User: The target is General stress protein 17o from Bacteroidota, possibly just one domain of it.

Target sequence: MQQDIQLVLTVLLTGVISLSKAKTGETTVIAQVSIGQLDNGGFGLAVELDVNIPGVSIEEAQALTDQAHQICPYSNATRGNIEVKLAVTNN

Starting minibinder: SNLMDDEKRKKRDLKDFAPKAEKIEKKLDDPGASDADVAKVFDEGIAGTDSDNVKRMLRFFRKLVGKMPRDELKELLRIVKLAAQ

Predicted structure:
């Protein structure tokens, strides 16, 4: 799960950046997956995705990440026992 | 239980993606293939699955035909195939 989501989101982000023609530095995606009590009070899976996109504004980094997230099957998990949090930086 | 089902479904989607990606990679390697020829293989893969996730990924990668070097597009497809293991 953790390695798979990092790989797929990285690939999709690379594609999104290419289509947008954004000039970025090397992007990184780090996924942390944990099991336990969610913010909604239920039991399930918490996924934190830390995405760093150097060389663009934080607003553009967020937009590029949101586009990749919409395509990604892991990020589009819709069952109530999975929570996904995105943290985007541009360092 | 729903967590296990969601994870297994994502893995099945990636395993469904993999053989379609292989056909596309072979077409990308064909020096006689036009970008339209490559796009046709993408369309065959899209028609060959009932998975919305797989269709969405293939439609996205299809947009990259002619927008990035073929070696780069092949590498992206290969990485997603590795995630299917």
């Amino acid at each position: 799960m953790q390695q798979d989501i990092q790989l797929v989101l990285t690939v999709l982000l690379t594609g999104v950046i290419s289509l947008s023609k954004a000039k970025t530095g090397e992007t990184t995606v780090i996924a942390q997956v944990s099991i336990g009590q969610l913010d909604n009070g239920g039991f399930g899976l918490a996924v934190e995705l830390d995405v760093n996109i150097p060389g663009v504004s934080i607003e553009e980094a967020q937009a590029l990440t949101d586009q990749a997230h919409q395509i990604c099957p892991y990020s589009n998990a819709t069952r109530g026992n999975i929570e996904v949090k995105l943290a985007v930086t541009n360092n | 239980s729903n967590l296990m089902d969601d994870e297994k479904r994502k893995k099945r989607d990636l395993k469904d993606f993999a053989p379609k990606a292989e056909k596309i990679e072979k077409k990308l390697d064909d020096p006689g293939a036009s970008d339209a020829d490559v796009a046709k293989v993408f369309d065959e893969g899209i028609a060959g699955t009932d998975s919305d996730n797989v269709k969405r990924m293939l439609r996205f990668f299809r947009k990259l035909v002619g927008k990035m070097p073929r070696d780069e597009l092949k590498e992206l497809l290969r990485i997603v195939k590795l995630a299917a293991q």

Expert: All structures and effects on binding here are computed predictions, with nothing measured.

User: With the starting binder as the working design, take A83→E. This alanine in binder helix 4 touches target D4. Is the mutant predicted to bind more tightly?

Expert: No, less tightly. The glutamate reaches target D4 and L7, while binder L14 loses target Y74 and binder I79 loses target L7. Repulsion between the glutamate and D4 probably contributes.

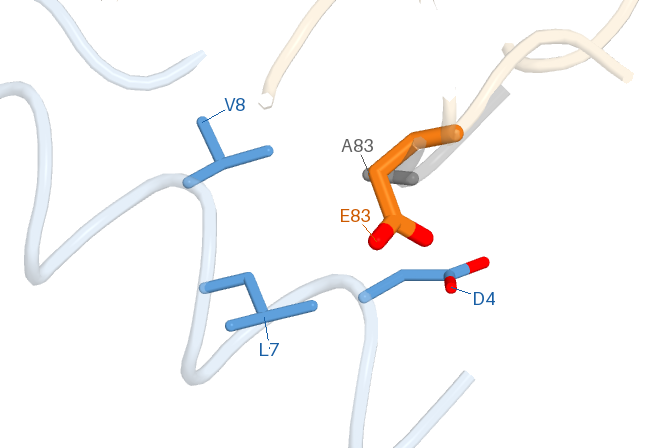
A83→E beside target D4, L7 and V8, with the old side chain gray, the new one orange and target residues blue. Each close-up shows one of several predicted models, with close polar atoms joined by dashes; the text counts only contacts that most of the models share.

User: Binder L76, also in helix 4, rests against target V11 and T14. Does L76→F help or harm predicted binding?

Expert: It harms it badly. The binder has no reliable modelled placement, so there are no new contacts to explain the drop.

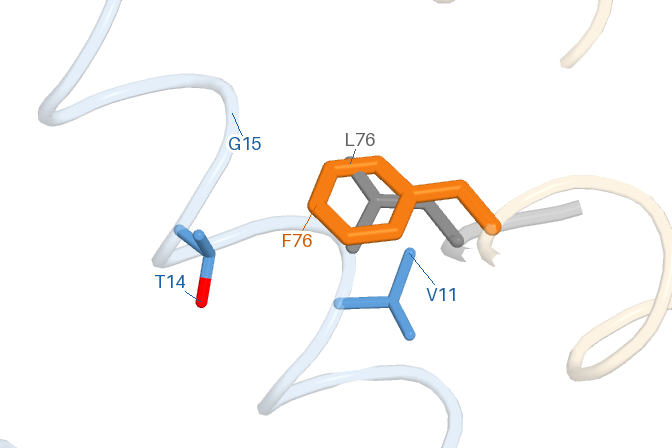
L76→F with target V11, T14 and G15.

User: M57 in binder helix 3 touches target P73. Should M57→L keep, gain or lose binding?

Expert: It is expected to lose binding. Leucine retains P73 and adds target L12, so the contacts offer no obvious cause. Perhaps the flexible, unbranched methionine fits this spot better.

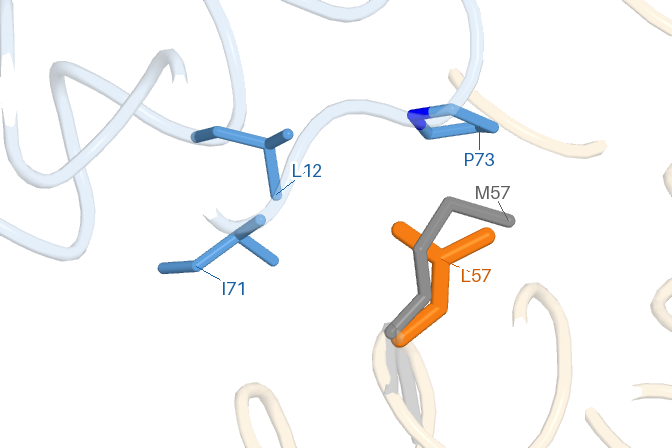
M57→L with target L12, I71 and P73.

User: L3 in binder helix 1 lies against target G44, L45 and N81. Does L3→K raise, lower or preserve predicted binding?

Expert: It lowers it. Lysine leaves G44 and L45 and only grazes N81. Its charged tip likely prefers water to the patch that leucine covers.

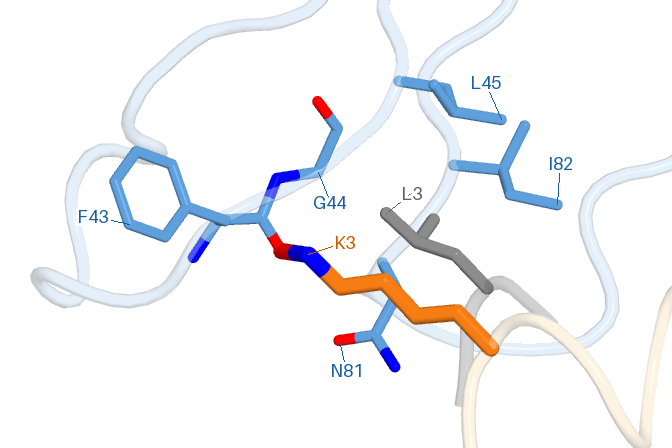
L3→K with target F43, G44, L45, N81 and I82.

User: Back at binder A83, next to target D4, does A83→Y give better predicted affinity than the working design?

Expert: No, far poorer. The mutant cannot be placed on the target with confidence. A rigid ring may be awkward where alanine sits, but no contacts are available to check that.

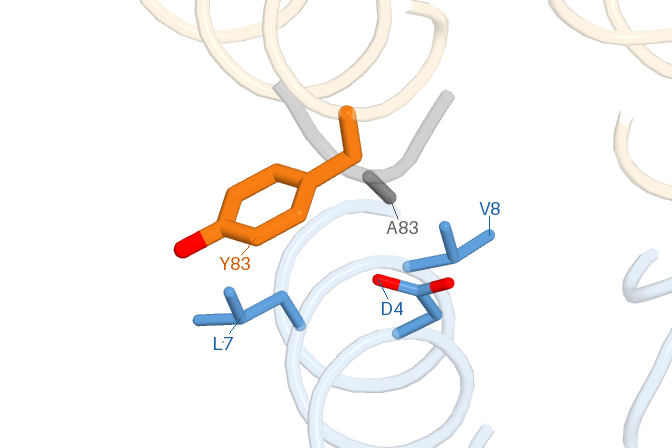
A83→Y with target D4, L7 and V8.

User: K10 in binder helix 1 touches target P73, Y74 and A77. True or false: K10→I is predicted to outperform the working design.

Expert: True, by a wide margin, and this mutant becomes the working design. Isoleucine keeps P73 and Y74 but not A77, and binder L3 loses target N81. The gain plausibly comes from covering proline and tyrosine rings with a nonpolar side chain, avoiding the cost of partly burying a charge.

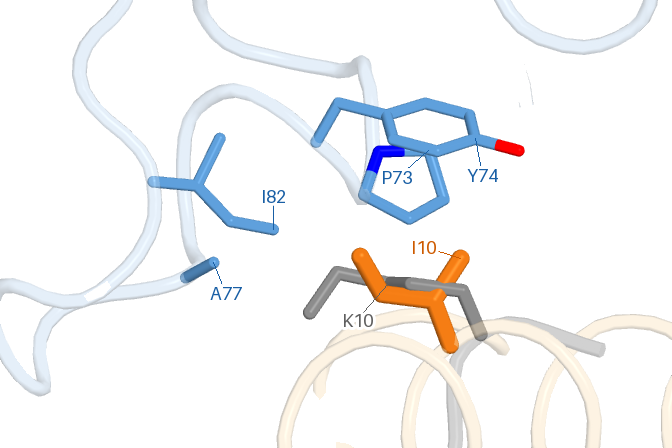
K10→I with target P73, Y74, A77 and I82.

User: F60 in binder helix 3 spans target L12, G15, V16, L19 and I71. Is F60→V modelled to bind more tightly?

Expert: No, much less tightly, and no dependable bound arrangement emerges. Valine is probably too short to fill the nonpolar hollow around G15, which has no side chain of its own.

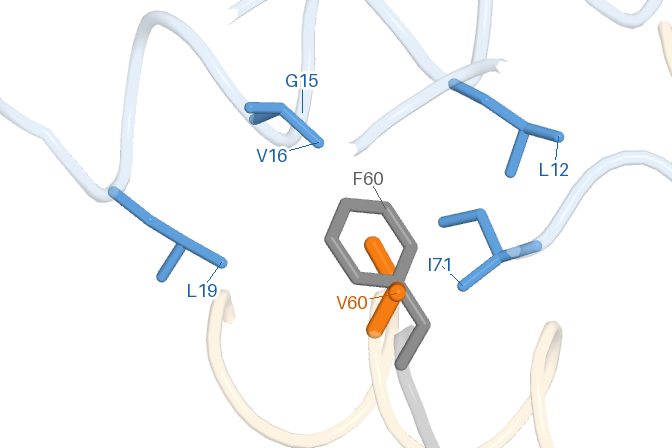
F60→V with target L12, G15, V16, L19 and I71.

User: Does A83→L, at the binder alanine touching target D4, help or harm predicted binding?

Expert: It harms it greatly. Leucine touches target D4 and L7, but binder K11 loses its salt bridge to D4, and binder R56 loses its hydrogen bonds to the backbone of target Q70 and I71. The swap seems to disturb the fit well beyond its own site.

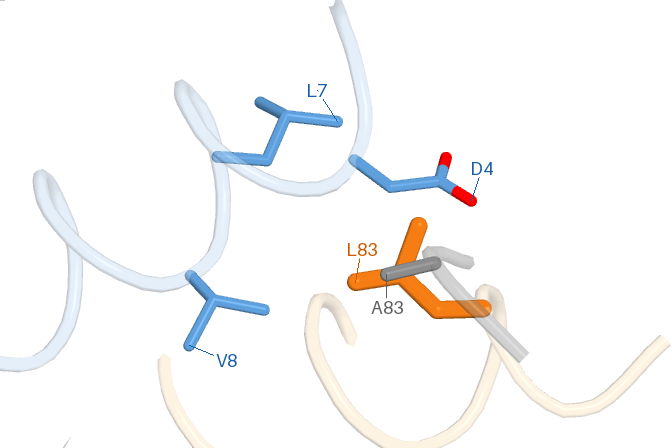
A83→L with target D4, L7 and V8.

User: Now L76→F + A83→R, where the binder's leucine touches target V11 and T14 and its alanine touches D4. Is binding expected to be kept, gained or lost?

Expert: Likely kept, and neither swap is carried forward. F76 retains V11 and T14, while R83 meets target L7 and V8 and forms a salt bridge with D4. Binder K11 loses its own bridge to D4, R56 its hydrogen bond to target I71, and I79 its contact with target L7.

L76→F alone fares very badly, but that mutant also lacks K10→I, so arginine cannot be credited with a rescue. Evidently neither position forbids bulk outright.

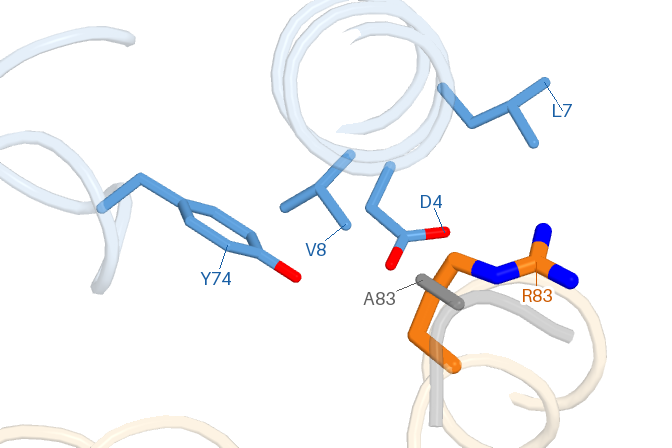
A83→R with target D4, L7, V8 and Y74.

User: R56 in binder helix 3 hydrogen-bonds to the backbone of target Q70 and I71 and leans on I71 and N76. Does R56→H raise, lower or preserve computed binding?

Expert: It lowers it. Histidine only brushes I71 and N76, and is probably too short to replace arginine's hydrogen bonds. New ones, from binder D6 to the backbone of target N81 and from binder N53 to target N76, apparently do not compensate.

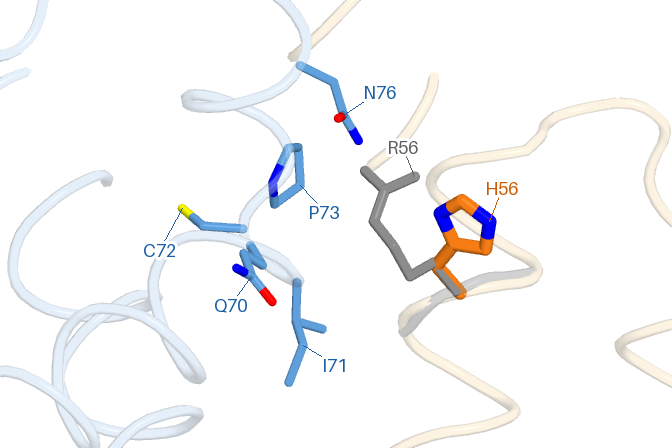
R56→H with target Q70, I71, C72, P73 and N76.

User: In binder helix 1, E7 touches target M1, and I10 touches P73 and Y74. Does E7→L + I10→L give better predicted affinity?

Expert: Yes, better, and both swaps enter the working design. Binder L7 lightly contacts target M1, L45 and I82, and L10 keeps P73 and Y74. Binder L3 regains target N81, though K11 loses its salt bridge to target D4. Removing a charge near nonpolar residues may help, as may leucine's greater liking for helices compared with isoleucine, but the swaps' shares cannot be separated.

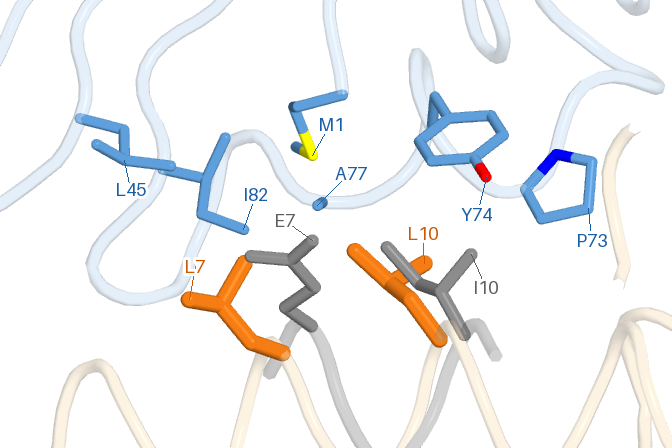
E7→L + I10→L with target M1, L45, P73, Y74, A77 and I82.

User: In binder helix 3, N53 touches target P73, and F60 covers L12, G15, V16, L19 and I71. True or false: N53→F + F60→M would beat the working design in predicted binding.

Expert: False, it would fall far short. F53 spreads over target I71, C72, P73 and Y74, while M60 keeps the old neighbours except V16. The binder shifts: its L3, M4 and L7 pick up target V47, L45 and I5 respectively, but L3 leaves G44 and N81, and D6 loses its hydrogen bond to N81. Either swap could be unseating it.

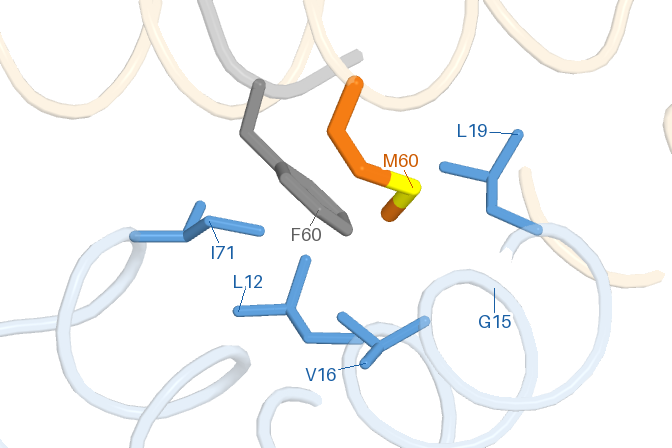
F60→M with target L12, G15, V16, L19 and I71.

User: I79 in binder helix 4 sits against target L7 and V11. Is the I79→K mutant predicted to bind more tightly?

Expert: Yes, more tightly, so I79→K joins the working design. Lysine keeps both neighbours, and binder L3 gains target F43. Lysine's carbon stem may cover the nonpolar surface while its charge stays in water, but no new salt bridge appears and the contacts do not clearly explain the gain.

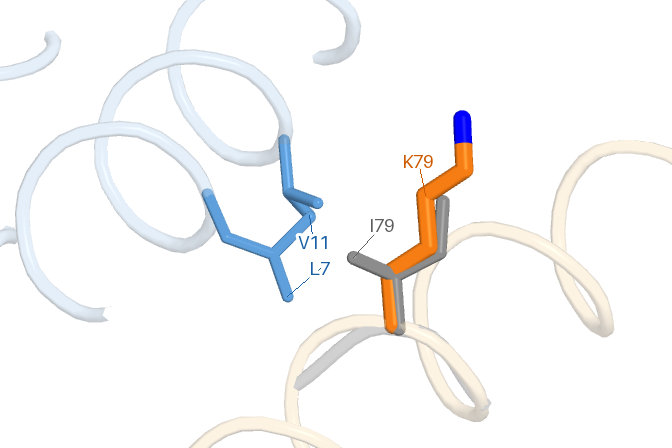
I79→K with target L7 and V11.

User: Binder L3 now touches target F43, G44, L45, N81 and I82, and binder L76 touches V11 and T14. Does L3→K + L76→Q help or harm modelled binding?

Expert: It harms it, and the working design stands. Q76 holds V11 and T14, but K3 retains only N81, and binder S1 loses its backbone hydrogen bond to that residue. Since L3→K also does harm alone on the starting binder, it is the likelier cause, leaving glutamine's effect unknown.

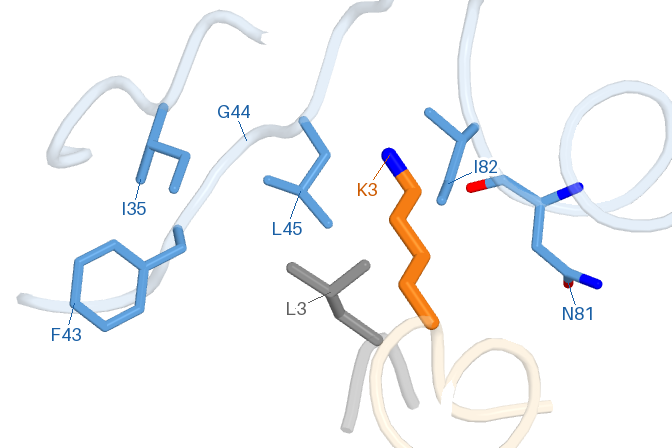
L3→K with target I35, F43, G44, L45, N81 and I82.

User: For that same binder leucine against target V11 and T14, should L76→M keep, gain or lose binding?

Expert: It is expected to keep it, so leucine stays. Methionine holds V11 but not T14, and binder K67 loses target L19. A nonpolar side chain of similar size seems an adequate substitute.

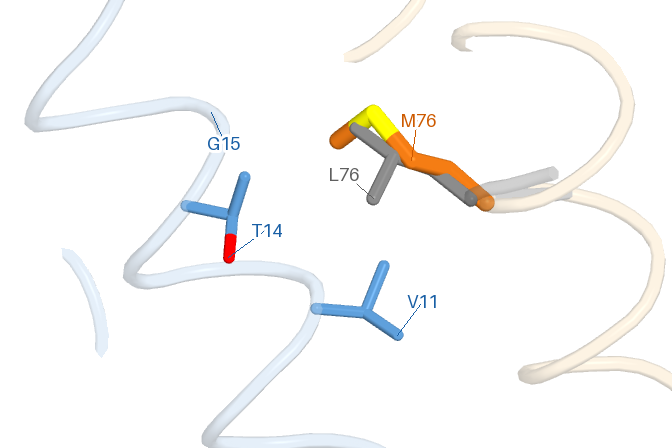
L76→M with target V11, T14 and G15.

User: E72 in binder helix 4 just skims target T14. Does E72→S raise, lower or preserve predicted binding?

Expert: It preserves it, and the swap is not adopted. Serine has no lasting contact with the target, which suggests this peripheral position contributes little.

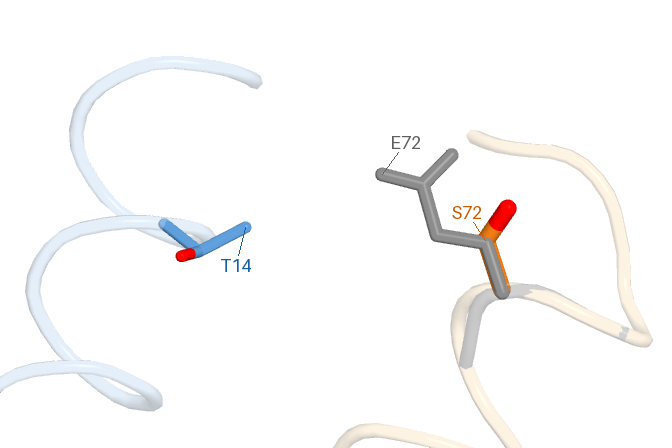
E72→S with target T14.

User: Binder L10 lies against target P73, Y74 and A77. Does L10→F improve on the working design's predicted affinity?

Expert: No, it is poorer. The ring keeps P73 and Y74, leaves A77 and reaches target M1, D4 and I5. Binder L14 gains target V8, and R56 hydrogen-bonds to the backbone of target C72, but binder L3 loses F43, G44 and N81. The extra bulk may lever the start of helix 1 out of place.

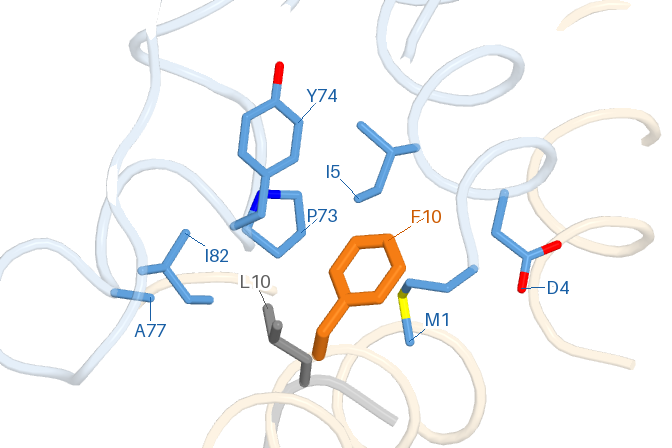
L10→F with target M1, D4, I5, P73, Y74, A77 and I82.

User: Binder F60 covers target L12, G15, V16, L19 and I71, and V80 in helix 4 touches V11. True or false: F60→W + V80→Y is expected to outbind the working design.

Expert: False, it is expected to underperform. W60 gives up V16 and L19, while Y80 touches target V8, V11 and P73. Binder D6 gains target A77 and T78, and M57 gains I71. However, binder L3 loses target F43, N53 loses P73, and R56 loses its hydrogen bond to Q70. The larger rings may crowd the interface, though neither can be blamed individually.

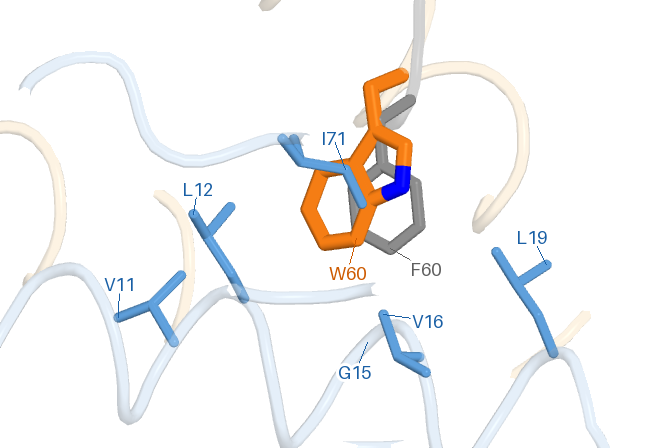
F60→W with target V11, L12, G15, V16, L19 and I71.

User: Binder L3 nestles among target F43, G44, L45, N81 and I82. Is L3→F predicted to bind more tightly?

Expert: No, less tightly. Phenylalanine touches only F43 and L45. Taken with the lysine result, this suggests that the site needs leucine's shape as well as its nonpolar character.

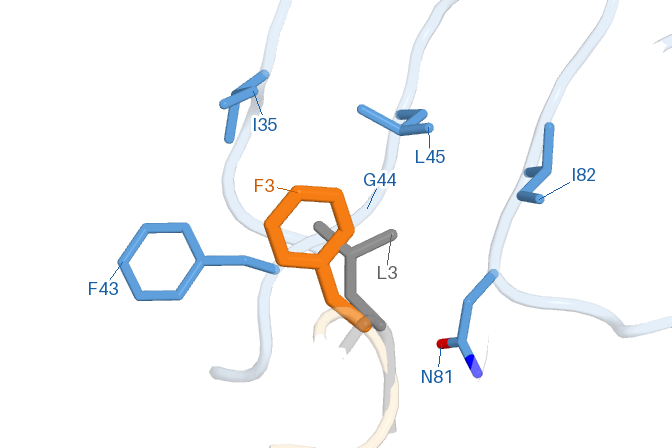
L3→F with target I35, F43, G44, L45, N81 and I82.

User: Which design comes out best overall?

Expert: The one carrying E7→L + K10→L + I79→K, with position 10 changed by way of isoleucine. It is predicted to bind far better than the starting binder, and its interface is modelled with confidence.

Final sequence: SNLMDDLKRLKRDLKDFAPKAEKIEKKLDDPGASDADVAKVFDEGIAGTDSDNVKRMLRFFRKLVGKMPRDELKELLRKVKLAAQ

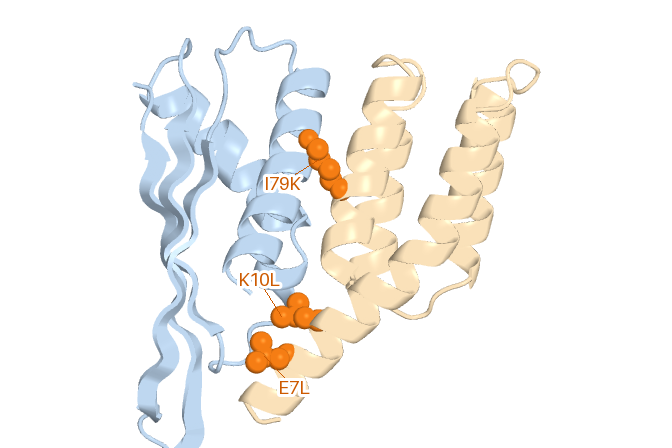
The whole final complex, with the target pale blue, the binder pale orange and side chains that differ from the start as orange spheres.

User: What does this target want from a binder?

Expert: The predictions favor a mostly nonpolar face with closely fitted side chains. In binder helix 1, that means leucine at 3 against target F43, G44, L45, N81 and I82, and leucine or isoleucine at 10 over P73 and Y74. Replacing lysine at 10 gives the largest single step. Leucine at 7, near target M1, is supported only as part of a pair.

In helix 3, they favor phenylalanine at 60 in the hollow around target G15, methionine at 57 against P73, and arginine at 56 to reach the backbone of Q70 and I71. Binder F61, K63 and L64 extend this surface but are untested.

In helix 4, leucine or methionine at 76 and lysine at 79 suit the target helix around V11, and position 72 appears to matter little. Alanine is the safest choice at 83, with arginine tolerated in one pairing.

The predictions argue against lysine or phenylalanine at 3 and 10, shorter side chains such as histidine at 56 and valine at 60, leucine at 57, and glutamate, leucine or tyrosine at 83. Phenylalanine at 76 is risky. Extra contacts from a larger side chain are no guarantee of better predicted binding, especially when binder L3 or R56 loses its hold.